# Fitting a nanobody to a response regulator receiver domain

How does a binder cover a surface that is both greasy and acidic? Nonpolar side chains favor burial, while carboxylates give up water only at a cost that hydrogen bonds or opposite charges must repay. A largely helical site on a response regulator receiver domain-containing protein from Pedobacter poses both problems at once.

Target sequence: MPYKIYIVEDDSAIRNVLEMILTDAGYEVLAFENFKGLKTQIELVLPDLILMDMTLQEGNGITFCEELKAAALTAKTPILMMSAHFILNPEEEIPCADGFISKPFDIDDLLSIVGKYVS

Starting nanobody: QVQLVETGGGLVQTGGSLRLSCKASGRTSNILMMGWFRQAPGKERDFVAKIFWRSGRTTYADSVKGRFTISRDNASNMVYLLMNNLKPEDTAVYYCAAFSVDNLELILGGGADYWGQGTQVTVSS

The two are predicted to dock like this:
Amino acid sequence: MPYKIYIVEDDSAIRNVLEMILTDAGYEVLAFENFKGLKTQIELVLPDLILMDMTLQEGNGITFCEELKAAALTAKTPILMMSAHFILNPEEEIPCADGFISKPFDIDDLLSIVGKYVS
Amino acid sequence: QVQLVETGGGLVQTGGSLRLSCKASGRTSNILMMGWFRQAPGKERDFVAKIFWRSGRTTYADSVKGRFTISRDNASNMVYLLMNNLKPEDTAVYYCAAFSVDNLELILGGGADYWGQGTQVTVSS
Repeated sequence: MPYKIYIVEDDSAIRNVLEMILTDAGYEVLAFENFKGLKTQIELVLPDLILMDMTLQEGNGITFCEELKAAALTAKTPILMMSAHFILNPEEEIPCADGFISKPFDIDDLLSIVGKYVS
Repeated sequence: QVQLVETGGGLVQTGGSLRLSCKASGRTSNILMMGWFRQAPGKERDFVAKIFWRSGRTTYADSVKGRFTISRDNASNMVYLLMNNLKPEDTAVYYCAAFSVDNLELILGGGADYWGQGTQVTVSS
């Protein structure tokens, strides 16, 4: 019954704290260090929301976001992009993303943004 | 910056009760958990209880389970420790603590990064 959130974040400290915050908020959370792990899980169970880090060791999170939006299975799944960098016009520069999370994040702001897409 | 102020300490007889209060102020939005620690003279600071700020889920030290209750009031940024059936061994300075995500490695290791100045609890025979 809880909403399912999948997270892709290669920094283990950030990944573990995000899982702690969102699990305590009542979400069912699976966190992955890379996009390959996310793709394997999506073939089994779709999430209600994906949080995707823009910069991953594996590659560019924007490219992965575009891949998910182009695939019929995941085209309607909301994706929030996470970035430490300022983006002047994120909607124009990253049209695949449904929303954006700044790092470092504020817990209340994070929960507010997530709640817009899983309600 | 988070400021924590404890109140409610005092002198009480064995078997008595006391309620400690802690007011959190400043930038509290990044607090994940609040808690209480205590330090008896000449001893290390010991964990007493903690509470997840948003869910209210609690954890207690074995020595206080069943006697102490931690609670919070999110609207007023208050955390409480209700201490029942007090024993002389509970005599200590009690500290309010906040566990924030400002230091990821510290919170993952179970550490608090903000502390009050403490309130004395003395339990007489």

Residues are numbered sequentially along each chain, not by an antibody scheme. All structures and outcomes here are computed, with a predicted interface, rather than an experiment, deciding each comparison.

At the start, the binder's CDR1 meets the target's D106 and a nonpolar patch of M20, I21 and I107. CDR2 reaches the target's D24 and D108, and CDR3 lies along the helix bearing A13 and V17. Each mutant changes one binder residue in the template, the best design so far, and is compared with it.

## L to I at position 104

This CDR3 change is expected to help. The binder's I104 keeps the leucine's packing against the target's A13 and V17 but lets go of I14. Elsewhere, the binder's L32 and the backbone of its R54 gain contact with target D24, and R54 reaches target L111. Moving the side chain's branch point may let the whole binder settle better. This mutant becomes the template.

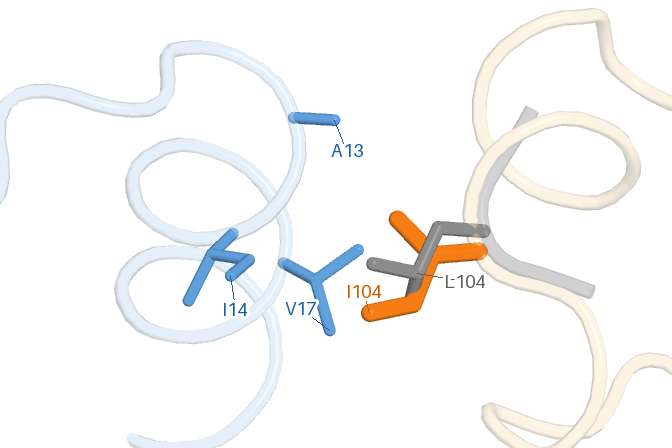
L to I at position 104, with the old side chain in gray, the new one in orange, and target A13, I14 and V17 in blue. The close-ups each come from a single predicted structure, whose polar contacts are dashed; some don't hold up in repeat predictions, and the text doesn't count them.

## R to F at position 54

Predicted binding is weaker. In CDR2, R54 packs against the target's I107 and L111 and forms a salt bridge with its D108. Phenylalanine keeps that packing and the backbone hydrogen bond to target D24, and also rests against D24. It cannot pair with D108, however, and the unpartnered charge probably outweighs the added contact. The template keeps R54.

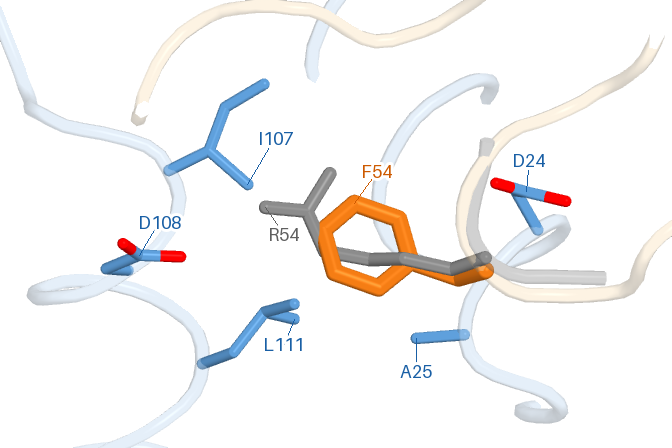
R to F at position 54, with target D24, A25, I107, D108 and L111.

## F to R at position 52

The predicted effect is negative. The ring of F52, in CDR2, lies against the target's D24. Arginine forms a salt bridge there and touches target M20, but the binder's L32 and R54 lose their contacts with D24, and its S29 stops packing on target D108. The new ion pair seems to come at the expense of the surrounding fit, so F52 stays.

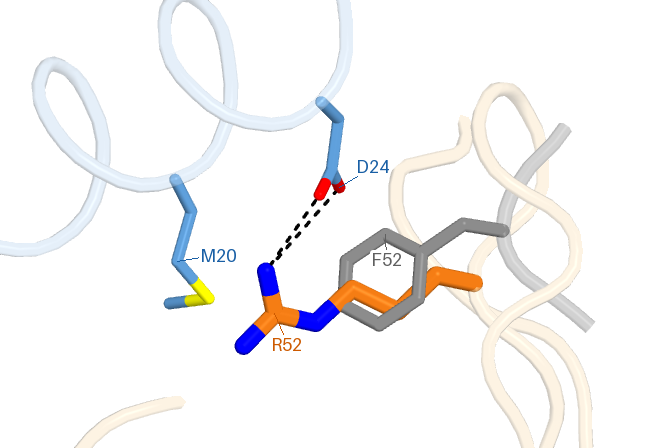
F to R at position 52, with target M20 and D24.

## I to W at position 104

Tryptophan is expected to hurt badly. Like isoleucine, it covers the target's A13 and V17, and it also reaches F105, while the binder's R57 gains a salt bridge with target D24. Yet the same supporting contacts of binder S29, L32 and R54 disappear. The bulky ring plausibly shifts the binder out of position. I104 is retained.

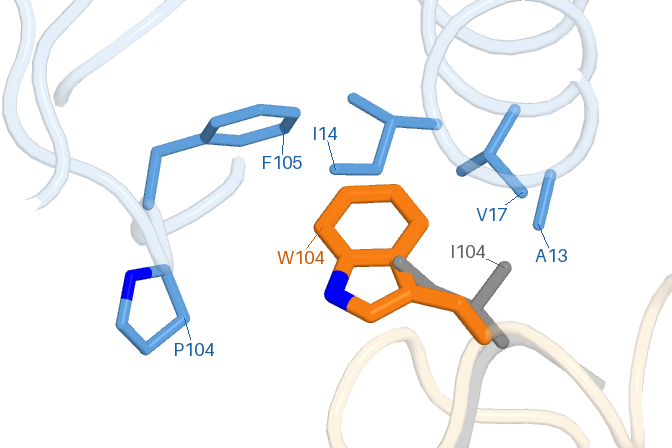
I to W at position 104, with target A13, I14, V17, P104 and F105.

## R to N at position 54

Here predicted binding is much weaker. Asparagine keeps the backbone hydrogen bond to the target's D24 and adds side-chain contact with it, but gives up the salt bridge to D108 and the packing on I107 and L111. The binder's L32 also leaves D24. A short polar group apparently replaces neither arginine's charge nor its long nonpolar stem, and the change is dropped.

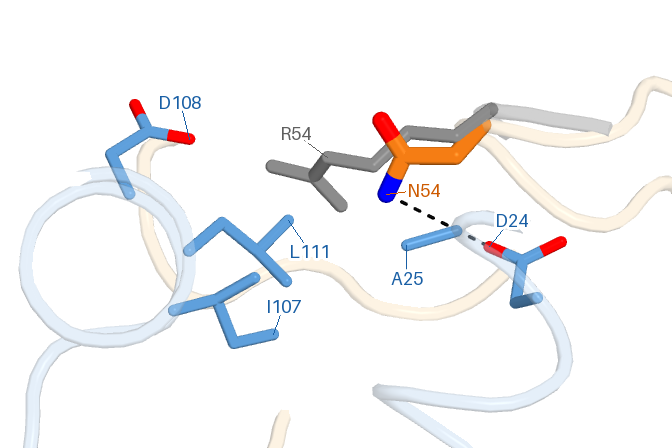
R to N at position 54, with target D24, A25, I107, D108 and L111.

## V to Y at position 101

The predicted effect is strongly negative. V101, in CDR3, nestles among the target's V17, I21 and I107. With tyrosine, the binder cannot be placed reliably, so there are no new contacts to read. A large ring with a hydroxyl probably overfills a nonpolar space that suits valine, which stays.

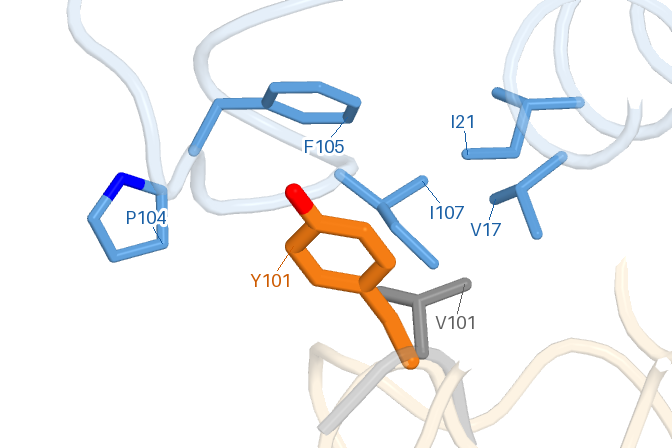
V to Y at position 101, with target V17, I21, P104, F105 and I107.

## I to L at position 31

This change is expected to hurt greatly. I31, in CDR1, only grazes the target's I107, yet the leucine mutant has no dependable docked structure. So faint a contact does not explain the loss; the side chain may instead help shape its own loop. The template keeps I31.

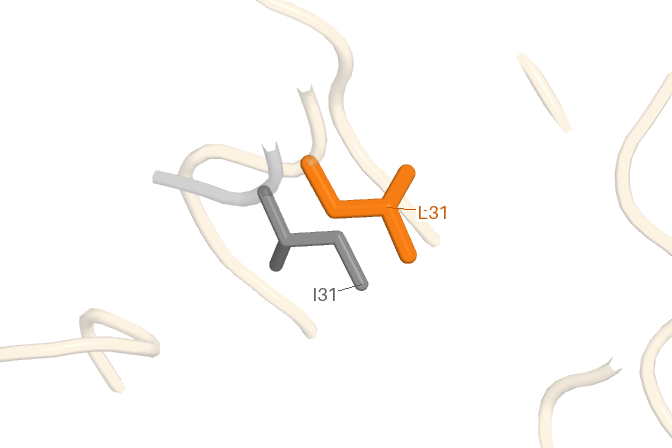
I to L at position 31, with no target residue close enough to be drawn.

## S to D at position 29

Aspartate makes predicted binding far weaker. S29, in CDR1, hydrogen-bonds to the target's D106 and sits against D108, whereas the mutant's position on the target is uncertain. Repulsion is the likely cause, since a carboxylate replaces a hydrogen-bond donor beside these acidic residues. S29 stays.

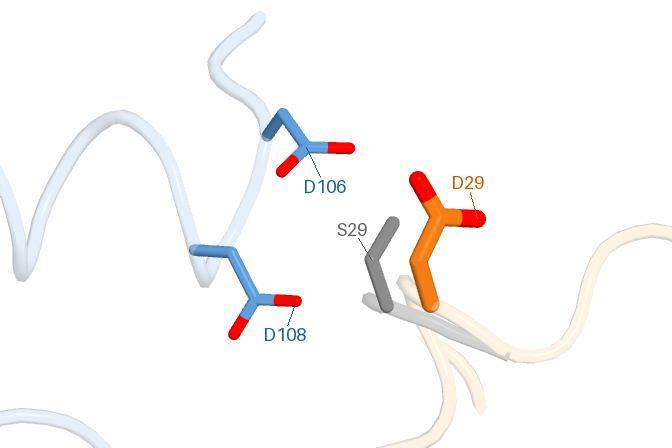
S to D at position 29, with target D106 and D108.

## S to T at position 29

Threonine is also expected to hurt, though less severely. It preserves both the hydrogen bond to the target's D106 and the contact with D108, so the contacts do not account for the decline. The extra methyl group may be awkward in a close polar fit. Serine is kept.

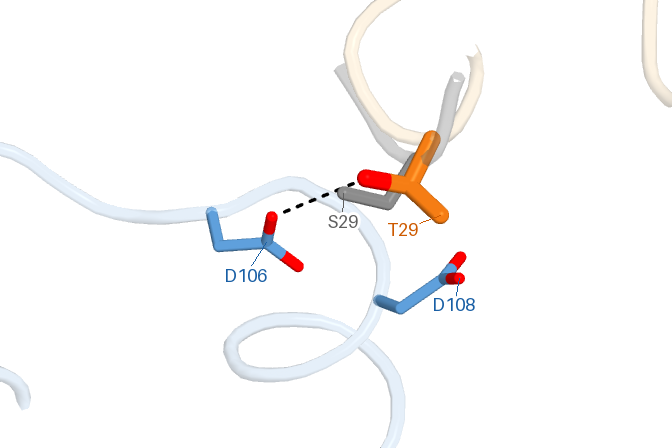
S to T at position 29, with target D106 and D108.

## R to L at position 27

Predicted binding is much weaker with leucine. R27, in CDR1, forms a salt bridge with the target's D106, while L27 finds no lasting partner. The binder's L32 and R54 also lose hold of target D24, and R54 leaves target L111. The charge may help orient the binder well beyond its own loop. R27 remains.

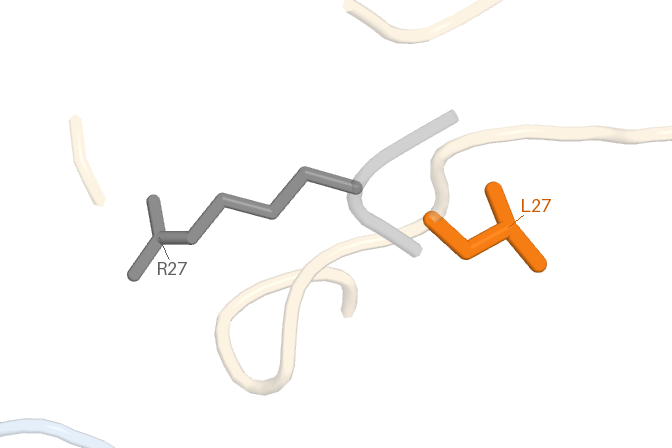
R to L at position 27, with the old binder laid onto the new pose and no target residue close enough to be drawn.

## W to R at position 53

The predicted effect is positive. At this CDR2 position, both tryptophan and arginine merely brush the target's D24, and the binder's neighboring R54 stops packing on target I107. These contacts do not explain the gain, although a positive charge may suit the acidic surroundings better than a little-used aromatic ring. R53 joins I104 in the new template.

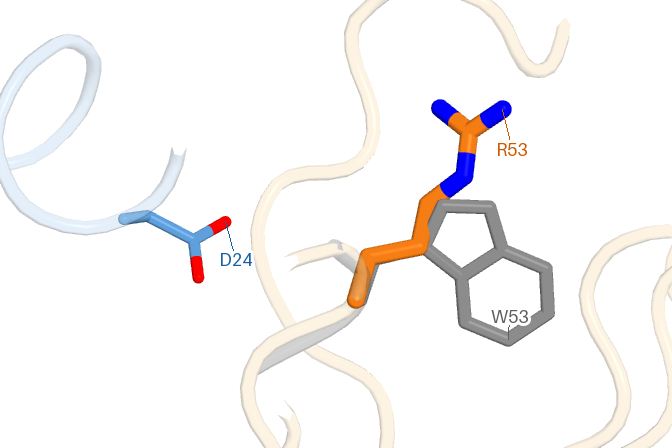
W to R at position 53, with target D24.

## L to D at position 32

The mutant is expected to bind far more weakly. L32, in CDR1, spans the target's M20, I21, D24 and I107, and with aspartate no trustworthy arrangement emerges. Keeping the old fit would bury a charge against nonpolar side chains and beside another carboxylate, both presumably costly. The template keeps L32.

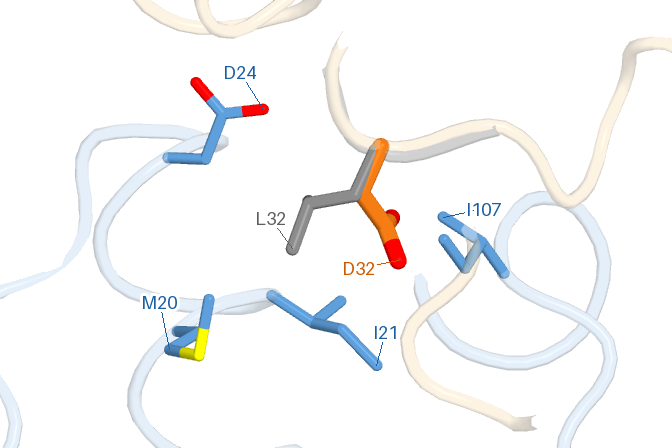
L to D at position 32, with the mutant laid onto the earlier design's pose beside target M20, I21, D24 and I107.

## I to G at position 104

Glycine has a large negative predicted effect. It removes the side chain that covers the target's A13 and V17, and the modelled complex becomes uncertain. Lost packing and a looser CDR3 could both contribute. Together with the tryptophan result, this suggests a need for a medium-sized nonpolar residue. I104 stays.

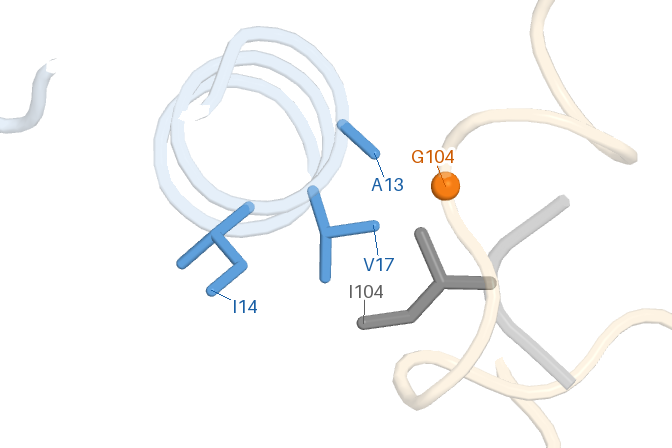
I to G at position 104, with target A13, I14 and V17.

## R to F at position 54, with R at position 53

On this template, predicted binding is stronger. R54 packs against the target's D24, A25 and L111 and pairs with D108. F54 keeps that packing and the backbone hydrogen bond to D24, and adds target I107. Meanwhile, the binder's R53 takes over the salt bridge to D108.

The same change is unfavorable beside W53, which cannot supply a charge. The likely lesson is that phenylalanine pays off once a neighbor looks after the aspartate. F54 is carried forward.

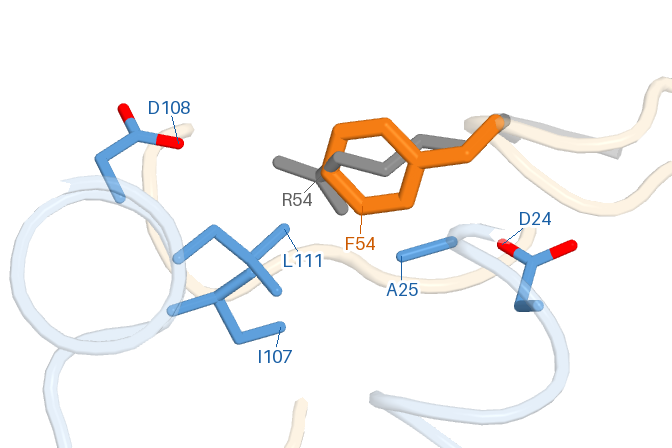
R to F at position 54, with target D24, A25, I107, D108 and L111.

## I to V at position 31

Predicted binding is essentially unchanged. Valine, like isoleucine, makes only glancing contact with the target's I107. Both branch at the beta carbon, unlike the poorly tolerated leucine, so that shape may matter more to CDR1 than size does. With no clear gain, the template keeps I31.

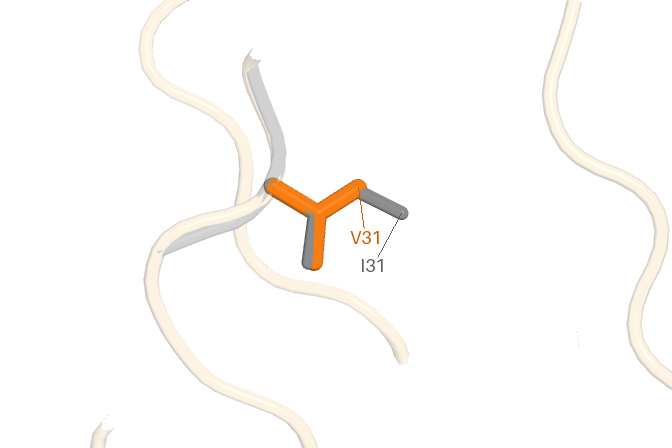
I to V at position 31, with no target residue close enough to be drawn.

## The resulting design

The best design combines L to I at position 104, W to R at position 53 and R to F at position 54. Its predicted binding is far stronger than that of the starting nanobody, and its interface is modelled with confidence.

Final nanobody: QVQLVETGGGLVQTGGSLRLSCKASGRTSNILMMGWFRQAPGKERDFVAKIFRFSGRTTYADSVKGRFTISRDNASNMVYLLMNNLKPEDTAVYYCAAFSVDNIELILGGGADYWGQGTQVTVSS

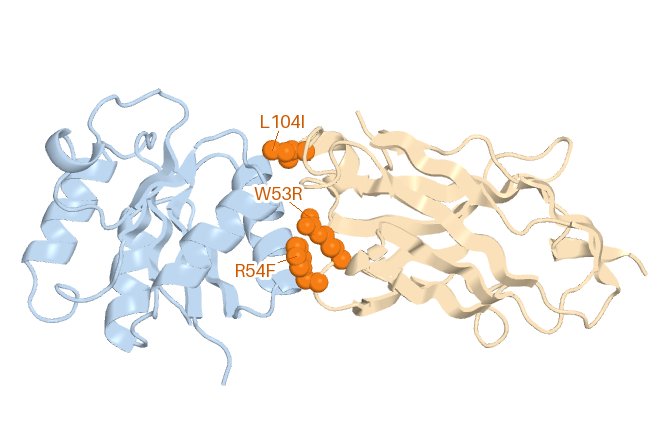
The whole final complex, with the target in pale blue, the binder in pale orange and the side chains that differ from the start as orange spheres.

## What this target wants from a binder

The predictions favor closely fitted aliphatic side chains over the nonpolar center. The binder's L32 and V101 together cover the target's V17, M20, I21 and I107, and its I104 covers A13 and V17. The binder's I107 and L108, left unvaried, extend the packing to target M20, A13 and N16.

Around the acidic residues, the predictions favor hydrogen-bond donors and well-placed positive charge. In CDR1, S29 bonds to target D106 and N30 to the nearby target backbone. R27 is worth keeping, although its salt bridge is not among the final design's contacts, and position 31 appears to prefer beta branching. In CDR2, F52, S55 and the loop backbone surround target D24, R53 pairs with target D108, and F54 covers target A25, I107 and L111.

The predictions argue against large rings at binder positions 101 and 104, glycine at 104, acids at 29 and 32, and asparagine at 54. Even a new salt bridge, as at position 52, can cost more than it brings. Arginine at 54 is best traded for phenylalanine only when another residue can partner the target's D108.